Mutating a nanobody against an AraC/XylS-type helix-turn-helix protein

The surface this nanobody covers is mostly helical, with an N-terminal loop along one edge, and it mixes aromatic and aliphatic side chains with charged ones. It belongs to an HTH araC/xylS-type domain-containing protein from Niastella, and the sequence used may be a single domain of that protein. All structures and binding outcomes here are computed predictions, and none has been measured experimentally.

Target: MNDIQFSREDVQLFHAIRGKVEKEFKEKLPYTSLVRTFCVNDHELRHGFVHFFGQTIRDYQEELRMQYACELMQANPGMSMQEVAFEAGYNERSTFYRAFSRLRRMTPGEWKRRNIKSK

Starting nanobody: QVQLVETGGGLVQPGGSLKLSCAASGSISNIYAMGWYRQAPGKQRELVATMYGAGGTFSEDSVKGRFTISRDNAKNTVYLQMNSLKPEDTAVYYCNAEGLLPSRSDYWGQGTQVTVSS

The two are predicted to dock like this:
Amino acid sequence: MNDIQFSREDVQLFHAIRGKVEKEFKEKLPYTSLVRTFCVNDHELRHGFVHFFGQTIRDYQEELRMQYACELMQANPGMSMQEVAFEAGYNERSTFYRAFSRLRRMTPGEWKRRNIKSK
Amino acid sequence: QVQLVETGGGLVQPGGSLKLSCAASGSISNIYAMGWYRQAPGKQRELVATMYGAGGTFSEDSVKGRFTISRDNAKNTVYLQMNSLKPEDTAVYYCNAEGLLPSRSDYWGQGTQVTVSS
Repeated sequence: MNDIQFSREDVQLFHAIRGKVEKEFKEKLPYTSLVRTFCVNDHELRHGFVHFFGQTIRDYQEELRMQYACELMQANPGMSMQEVAFEAGYNERSTFYRAFSRLRRMTPGEWKRRNIKSK
Repeated sequence: QVQLVETGGGLVQPGGSLKLSCAASGSISNIYAMGWYRQAPGKQRELVATMYGAGGTFSEDSVKGRFTISRDNAKNTVYLQMNSLKPEDTAVYYCNAEGLLPSRSDYWGQGTQVTVSS
């Protein structure tokens, strides 16, 4: 099995990387920027993150964007899907719909109808 | 909603061993880390050991070489094998699970007492 023991420095590093993703998930966050910011190489960045958190940086970022999109729809029922997509960090509505449908197993409109019982 | 149940605490002599168990139930699909904290009377809760995502672990320096964290994925259970116990290990031991999203989800067991005394 995996018998990797992490140092305290490893724990601190990957929690800091997770924190940056959590704060900046709406931004592009290129791996080259993360590599430079945290002084790691691309392999260490990607492999370590999966080891610590059980998913890739990109998958985590996309889940954060979907959670934020859901929060927007709940707080602003009148917001258009194009506006929700842009606020969540997507340049195109179709890309947003594809990601949302993959991660939530329904369209954003269906999700909104089922989960927002407003007023 | 995640429930954590610790077992395995007790009274043991210095140099002895105990094995703690923490079984997780409920909506556990988003749990990425499970581990153990401990709190002695009058002190702050401190991290002891954590099992992360793909199986990597961390252990606090004061317990390295003495405590080992492991898991049984079929039972959704993590274990803390505690060897060479010392009186300073006396504390209530808490199981903790962290959910990835919402990223603020921490779940705690009720704790199990470990007492190391002559």

Residues are numbered sequentially along each chain, not by an antibody scheme, and mutations always refer to the binder. Each candidate is made from the running best and compared with it.

Candidate 1. G53I gives a better predicted binder than the starting design. The binder's Gly53, in CDR2, only grazes the target's His51 and Phe52; isoleucine extends that light contact to the target's Phe53 and Gly54, while binder Leu101 loses target Leu64. A branched hydrophobic side chain may suit this aromatic patch or steady the loop, though such faint contacts leave the cause uncertain. This becomes the running best.

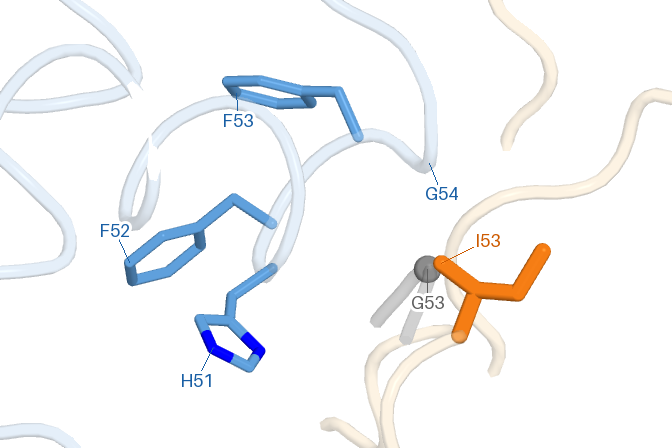
G53I beside target His51, Phe52, Phe53 and Gly54, with the old side chain gray, the new one orange and the target's residues blue. In every panel, a dashed line is a polar contact in that particular model; the text counts only contacts that most of the models share.

Candidate 2. With Y32W, in CDR1, the nanobody is a poorer predicted binder. Tyrosine hydrogen-bonds to target Arg18 and rests against target Phe53. Tryptophan keeps Phe53 and reaches target His15, but the hydrogen bond goes, as does binder Tyr52's contact with His15. The larger ring seems a poor trade for tyrosine's hydroxyl.

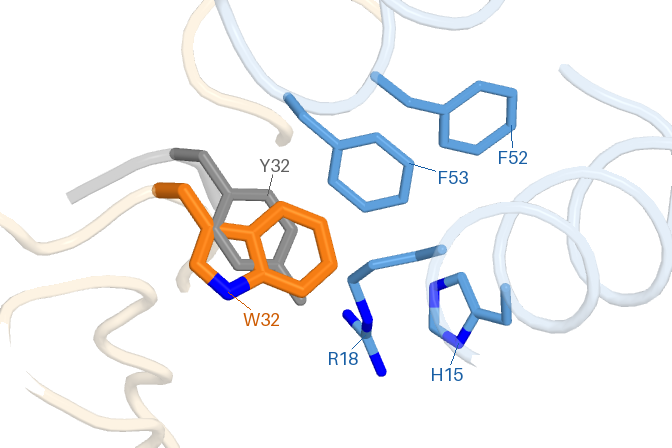
Y32W with target His15, Arg18, Phe52 and Phe53.

Candidate 3. I53V is an equally good predicted binder, or nearly so. Valine brushes the same target stretch as isoleucine, His51 to Gly54, although binder Tyr52 loses target His15. Isoleucine's extra carbon appears to matter little, and the running best keeps Ile53.

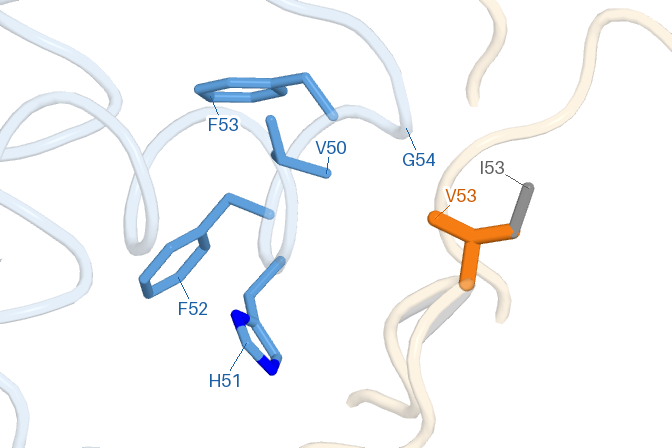
I53V with target residues Val50 to Gly54.

Candidate 4. P102L, in CDR3, leaves predicted binding about level. Leucine retains proline's backbone hydrogen bond to target Gln67 and lies against target Phe25, Leu64 and Gln67. Binder Tyr32 also gains a hydrogen bond to target His15 and packing against Arg18, and binder Leu101 a backbone bond to target Tyr60. The contacts do not explain why these additions bring no benefit, and Pro102 stays.

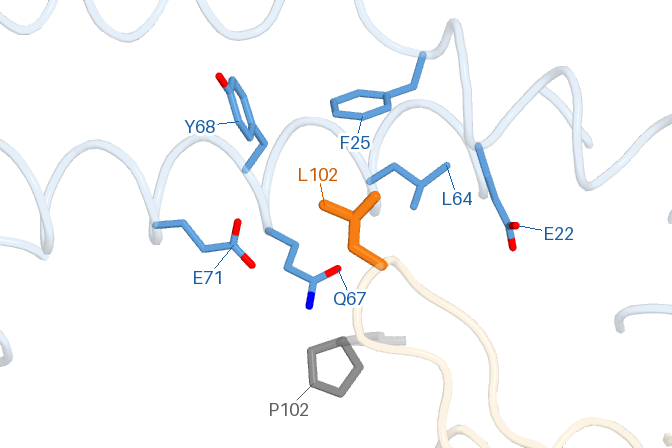
P102L, with the old binder laid onto the new pose, near target Phe25, Leu64 and Gln67.

Candidate 5. L100N+P102T makes a far poorer predicted binder. The binder's Leu100 sits among the target's Arg18, Phe53 and Tyr60, whereas asparagine finds no lasting contact. Thr102 meets target Leu64 in place of the bond to Gln67, and binder Leu101 loses target Glu63. Removing a hydrophobic side chain from between aromatic rings is a plausible cause, but the two mutations are not separated here.

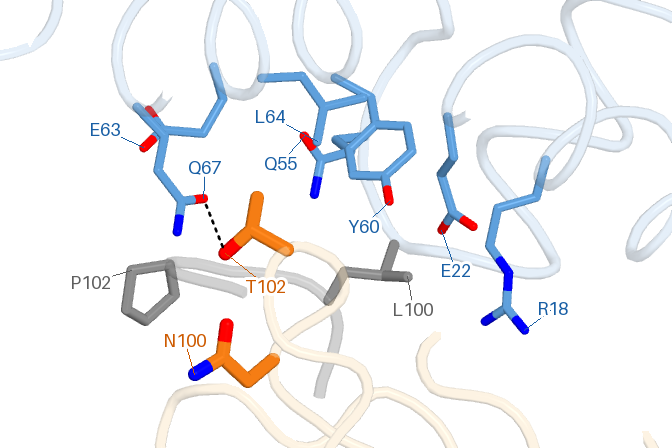
L100N+P102T with target Arg18, Tyr60, Glu63, Leu64 and Gln67.

Candidate 6. A poorer predicted binder comes from G56K, in CDR2. Glycine just skims target Ile4 and Phe6, while lysine lies against both and against Asp3, and binder Asp61 gains a salt bridge to target Arg8. These gains do not account for the decline. The loop may need the backbone freedom of glycine.

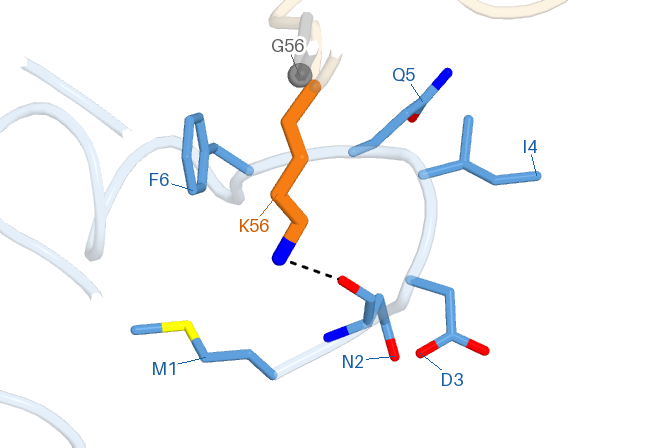
G56K beside the target's N-terminal residues, Met1 to Phe6.

Candidate 7. L100P is a poorer predicted binder. Proline holds none of leucine's contacts with target Arg18, Phe53 and Tyr60. Binder Leu101 takes over Arg18 and Phe53 but leaves target Glu63, and binder Pro102 meets Tyr60 but gives up its bond to target Gln67. Binder Tyr52 also loses target His15. The neighbors apparently cannot make up for leucine's fit.

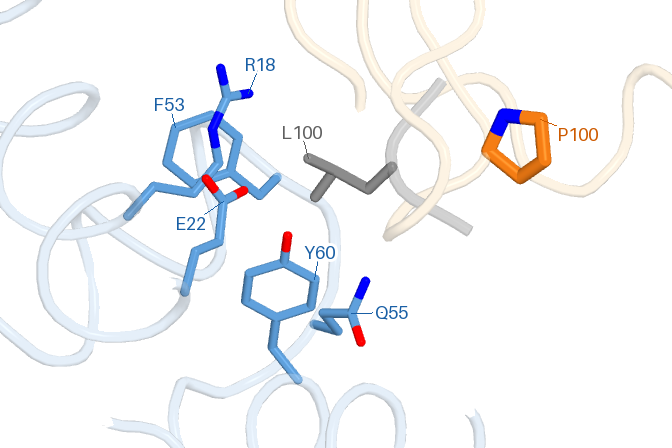
L100P with target Arg18, Glu22, Phe53, Gln55 and Tyr60.

Candidate 8. L101V, in CDR3, is neither a better nor a poorer predicted binder. Valine covers target Tyr60 and Glu63 as leucine does, though binder Pro102 loses its bond to target Gln67. A shorter hydrophobic side chain seems sufficient here, but the running best retains Leu101.

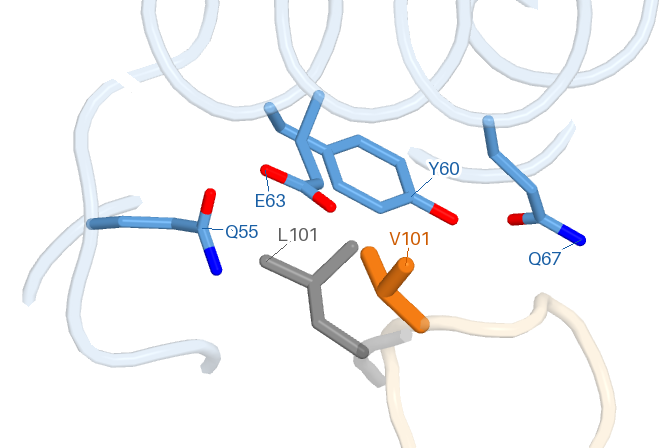
L101V with target Gln55, Tyr60, Glu63 and Gln67.

Candidate 9. P102A+R104S yields a comparable predicted binder. Ala102 drops the bond to target Gln67 and only skirts Tyr60 and Leu64. The binder's Arg104, also in CDR3, forms a salt bridge with target Glu22 but presses against the like-charged target Arg18; serine engages neither. Binder Tyr32 gains a bond to target His15 and packing against Arg18. Lost attraction and relieved repulsion may roughly cancel, and neither mutation is kept.

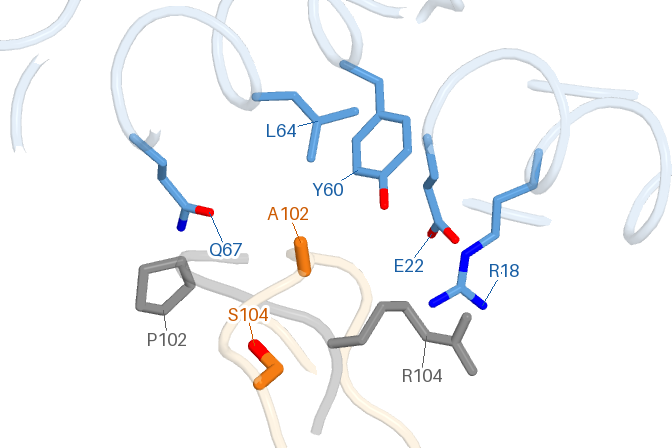
P102A+R104S with target Arg18, Glu22, Tyr60, Leu64 and Gln67.

Candidate 10. Predicted binding is essentially unchanged by T57R+P102Y. In CDR2, Arg57 preserves threonine's backbone hydrogen bonds to the backbone of target Ile4 and Phe6 and adds a salt bridge to Asp3. Tyr102 trades the bond to target Gln67 for one to Glu71, while lying along Leu64 and Gln67. Binder Tyr32 and Leu101 make the same gains as in candidate 4. The new polar pairs may do little more than replace bonds to water, and the running best stands.

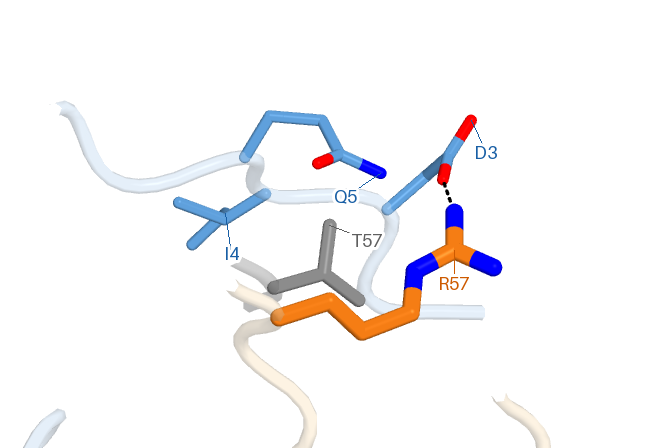
T57R with target Asp3, Ile4 and Gln5.

Candidate 11. A54M, in CDR2, is a better predicted binder. Alanine and methionine both lie against target His51, so no new partner explains the gain. The longer, flexible side chain may cover more of the histidine ring. The running best now carries G53I+A54M.

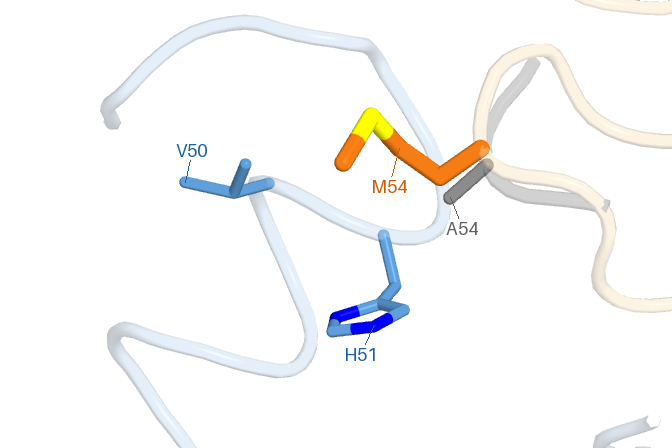
A54M with target Val50 and His51.

Candidate 12. F58P, in CDR2, produces a far poorer predicted binder. Phenylalanine spreads over target Ser7, Arg8 and Val11, but with proline the complex cannot be placed reliably, so no new contacts can be described. Proline removes the aromatic ring and may also distort the backbone beside binder Thr57, which pairs with the target's N-terminal loop.

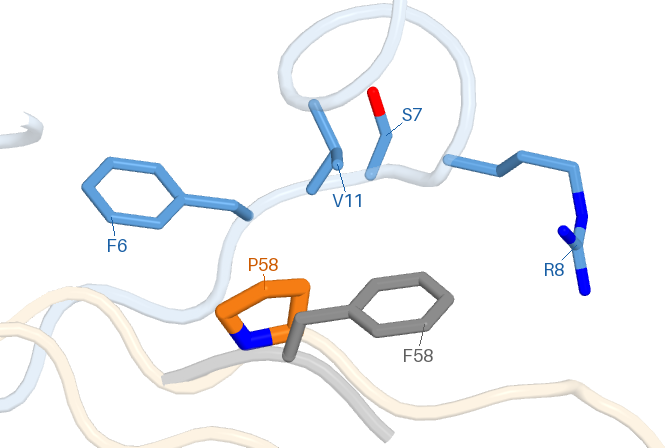
F58P, with the variant laid onto the earlier design's pose, near target Phe6, Ser7, Arg8 and Val11.

Candidate 13. Y52F+I53L is a much poorer predicted binder. The binder's Tyr52, in CDR2, nestles against the target's Phe6, His15 and Phe52; phenylalanine keeps the target's phenylalanines but loses His15. Leu53 still grazes target His51 and Gly54, but no longer Phe52 or Phe53. Binder Leu100 gains target Gln55. The missing hydroxyl, the shifted branch point at position 53, or both could be responsible.

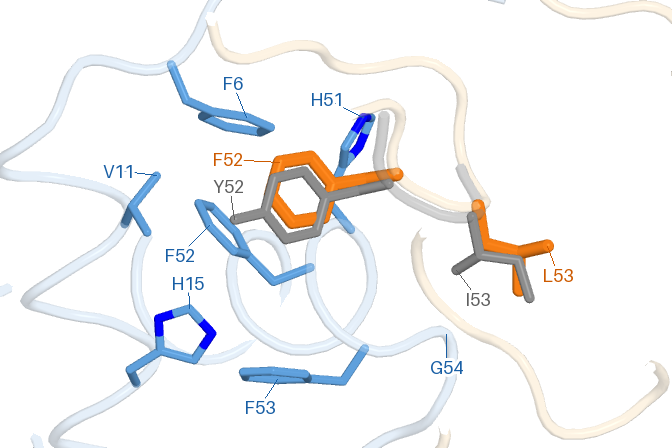
Y52F+I53L with target Phe6, His15 and His51 to Gly54.

Candidate 14. Y52A likewise makes a far poorer predicted binder. Alanine keeps only target Phe52, giving up Phe6 and His15, and binder Phe58 picks up Phe6. This single mutation suggests that tyrosine fills a space among the target's rings that a methyl group leaves largely empty.

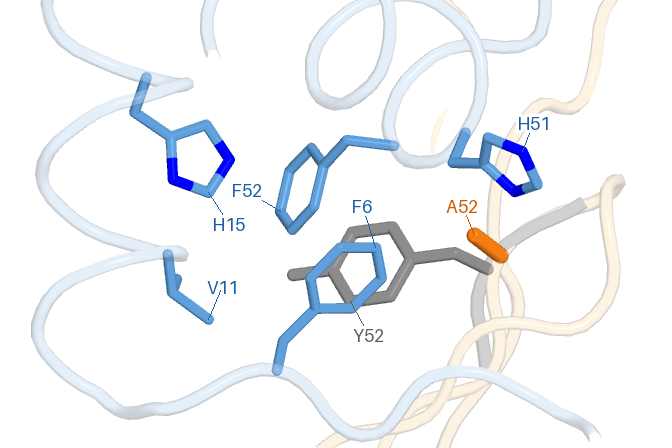
Y52A with target Phe6, Val11, His15, His51 and Phe52.

Candidate 15. With Y32D, the design is a poorer predicted binder. Aspartate turns the hydrogen bond to target Arg18 into a salt bridge, but it leaves target Phe53, as does binder Leu100. New contacts from binder Tyr52, Ile53 and Met54, to target His15, Phe53 and Gly54 respectively, do not compensate. Together with Y32W, this suggests that the site favors tyrosine's combination of ring and hydroxyl.

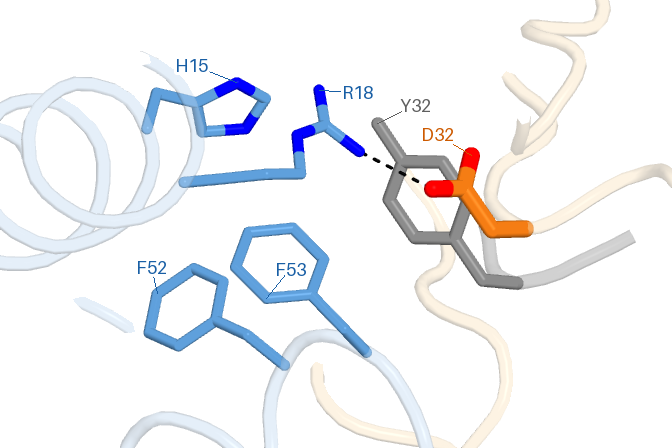
Y32D with target His15, Arg18, Phe52 and Phe53.

Candidate 16. L100G results in a poorer predicted binder. Glycine makes no persistent contact where leucine met target Arg18, Phe53 and Tyr60. Binder Leu101 gains target Leu64, while binder Tyr52 loses target His15. Asparagine, proline and glycine all vacate this patch, which points to a need for leucine's hydrophobic reach.

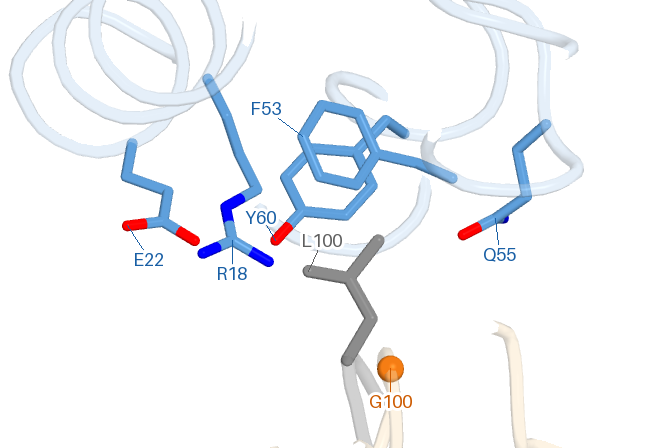
L100G with target Arg18, Glu22, Phe53, Gln55 and Tyr60.

Candidate 17. F58W+S103Y is a poorer predicted binder. Trp58 keeps phenylalanine's contacts with target Arg8 and Val11 but loses Ser7. In CDR3, Ser103 only brushes target Gln67, whereas tyrosine leans on target Glu71 and hydrogen-bonds to it. The bulkier ring at 58 may fit less well, but neither mutation is tested alone.

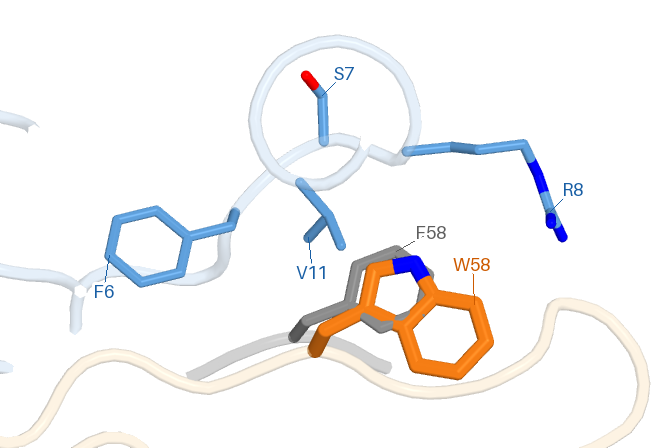
F58W with target Phe6, Ser7, Arg8 and Val11.

Candidate 18. R104H+S105G gives a better predicted binder. His104 gives up arginine's salt bridge with target Glu22 and its closeness to target Arg18, and only grazes target Gln67. Binder position 105 has no stable contact as serine or glycine. Binder Tyr32 gains a bond to target His15 and packing against Arg18, binder Ile53 settles against target Phe53, and binder Pro102 loses its bond to target Gln67. Relief of repulsion and a more flexible CDR3 may contribute, but candidate 9 also removed Arg104 without a gain, so neither mutation can take the credit. Both are kept.

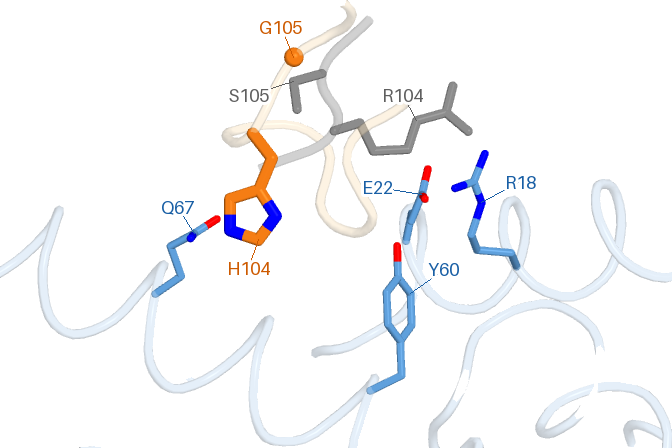
R104H+S105G with target Arg18, Glu22, Tyr60 and Gln67.

The overall best is candidate 18, which carries G53I+A54M+R104H+S105G. It is a far better predicted binder than the starting design, and its interface is modelled with confidence.

Final nanobody: QVQLVETGGGLVQPGGSLKLSCAASGSISNIYAMGWYRQAPGKQRELVATMYIMGGTFSEDSVKGRFTISRDNAKNTVYLQMNSLKPEDTAVYYCNAEGLLPSHGDYWGQGTQVTVSS

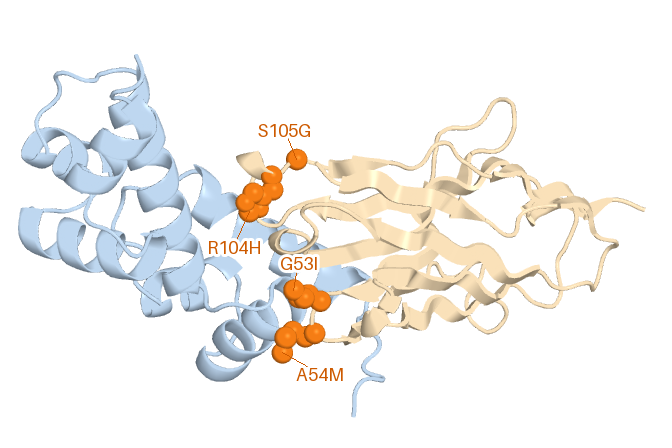
The whole final complex, with the target pale blue, the binder pale orange and the side chains that differ from the start as orange spheres.

The predictions favor a binder that covers this target's aromatic residues with well-fitted side chains. Binder positions 32, 52, 58 and 100 appear to carry the interface. They call for tyrosine at 32, against target His15, Arg18 and Phe53; tyrosine at 52, among target Phe6, His15 and Phe52; phenylalanine at 58, over target Ser7, Arg8 and Val11; and leucine at 100, against target Phe53 and Tyr60. Binder Thr57 adds backbone pairing with target Ile4 and Phe6, and framework Glu60 a salt bridge with target Arg8.

Around this core, the predictions favor isoleucine or valine at binder position 53, methionine at 54, glycine at 56, leucine or valine at 101, and histidine with glycine at 104 and 105. Position 102 tolerates varied side chains. They disfavor shrinking the side chains at 52 or 100, proline at 58 or 100, tryptophan or aspartate at 32, and lysine at 56. No candidate that gains a salt bridge is a better predicted binder, so the predictions argue against trading hydrophobic fit for an added charge pair.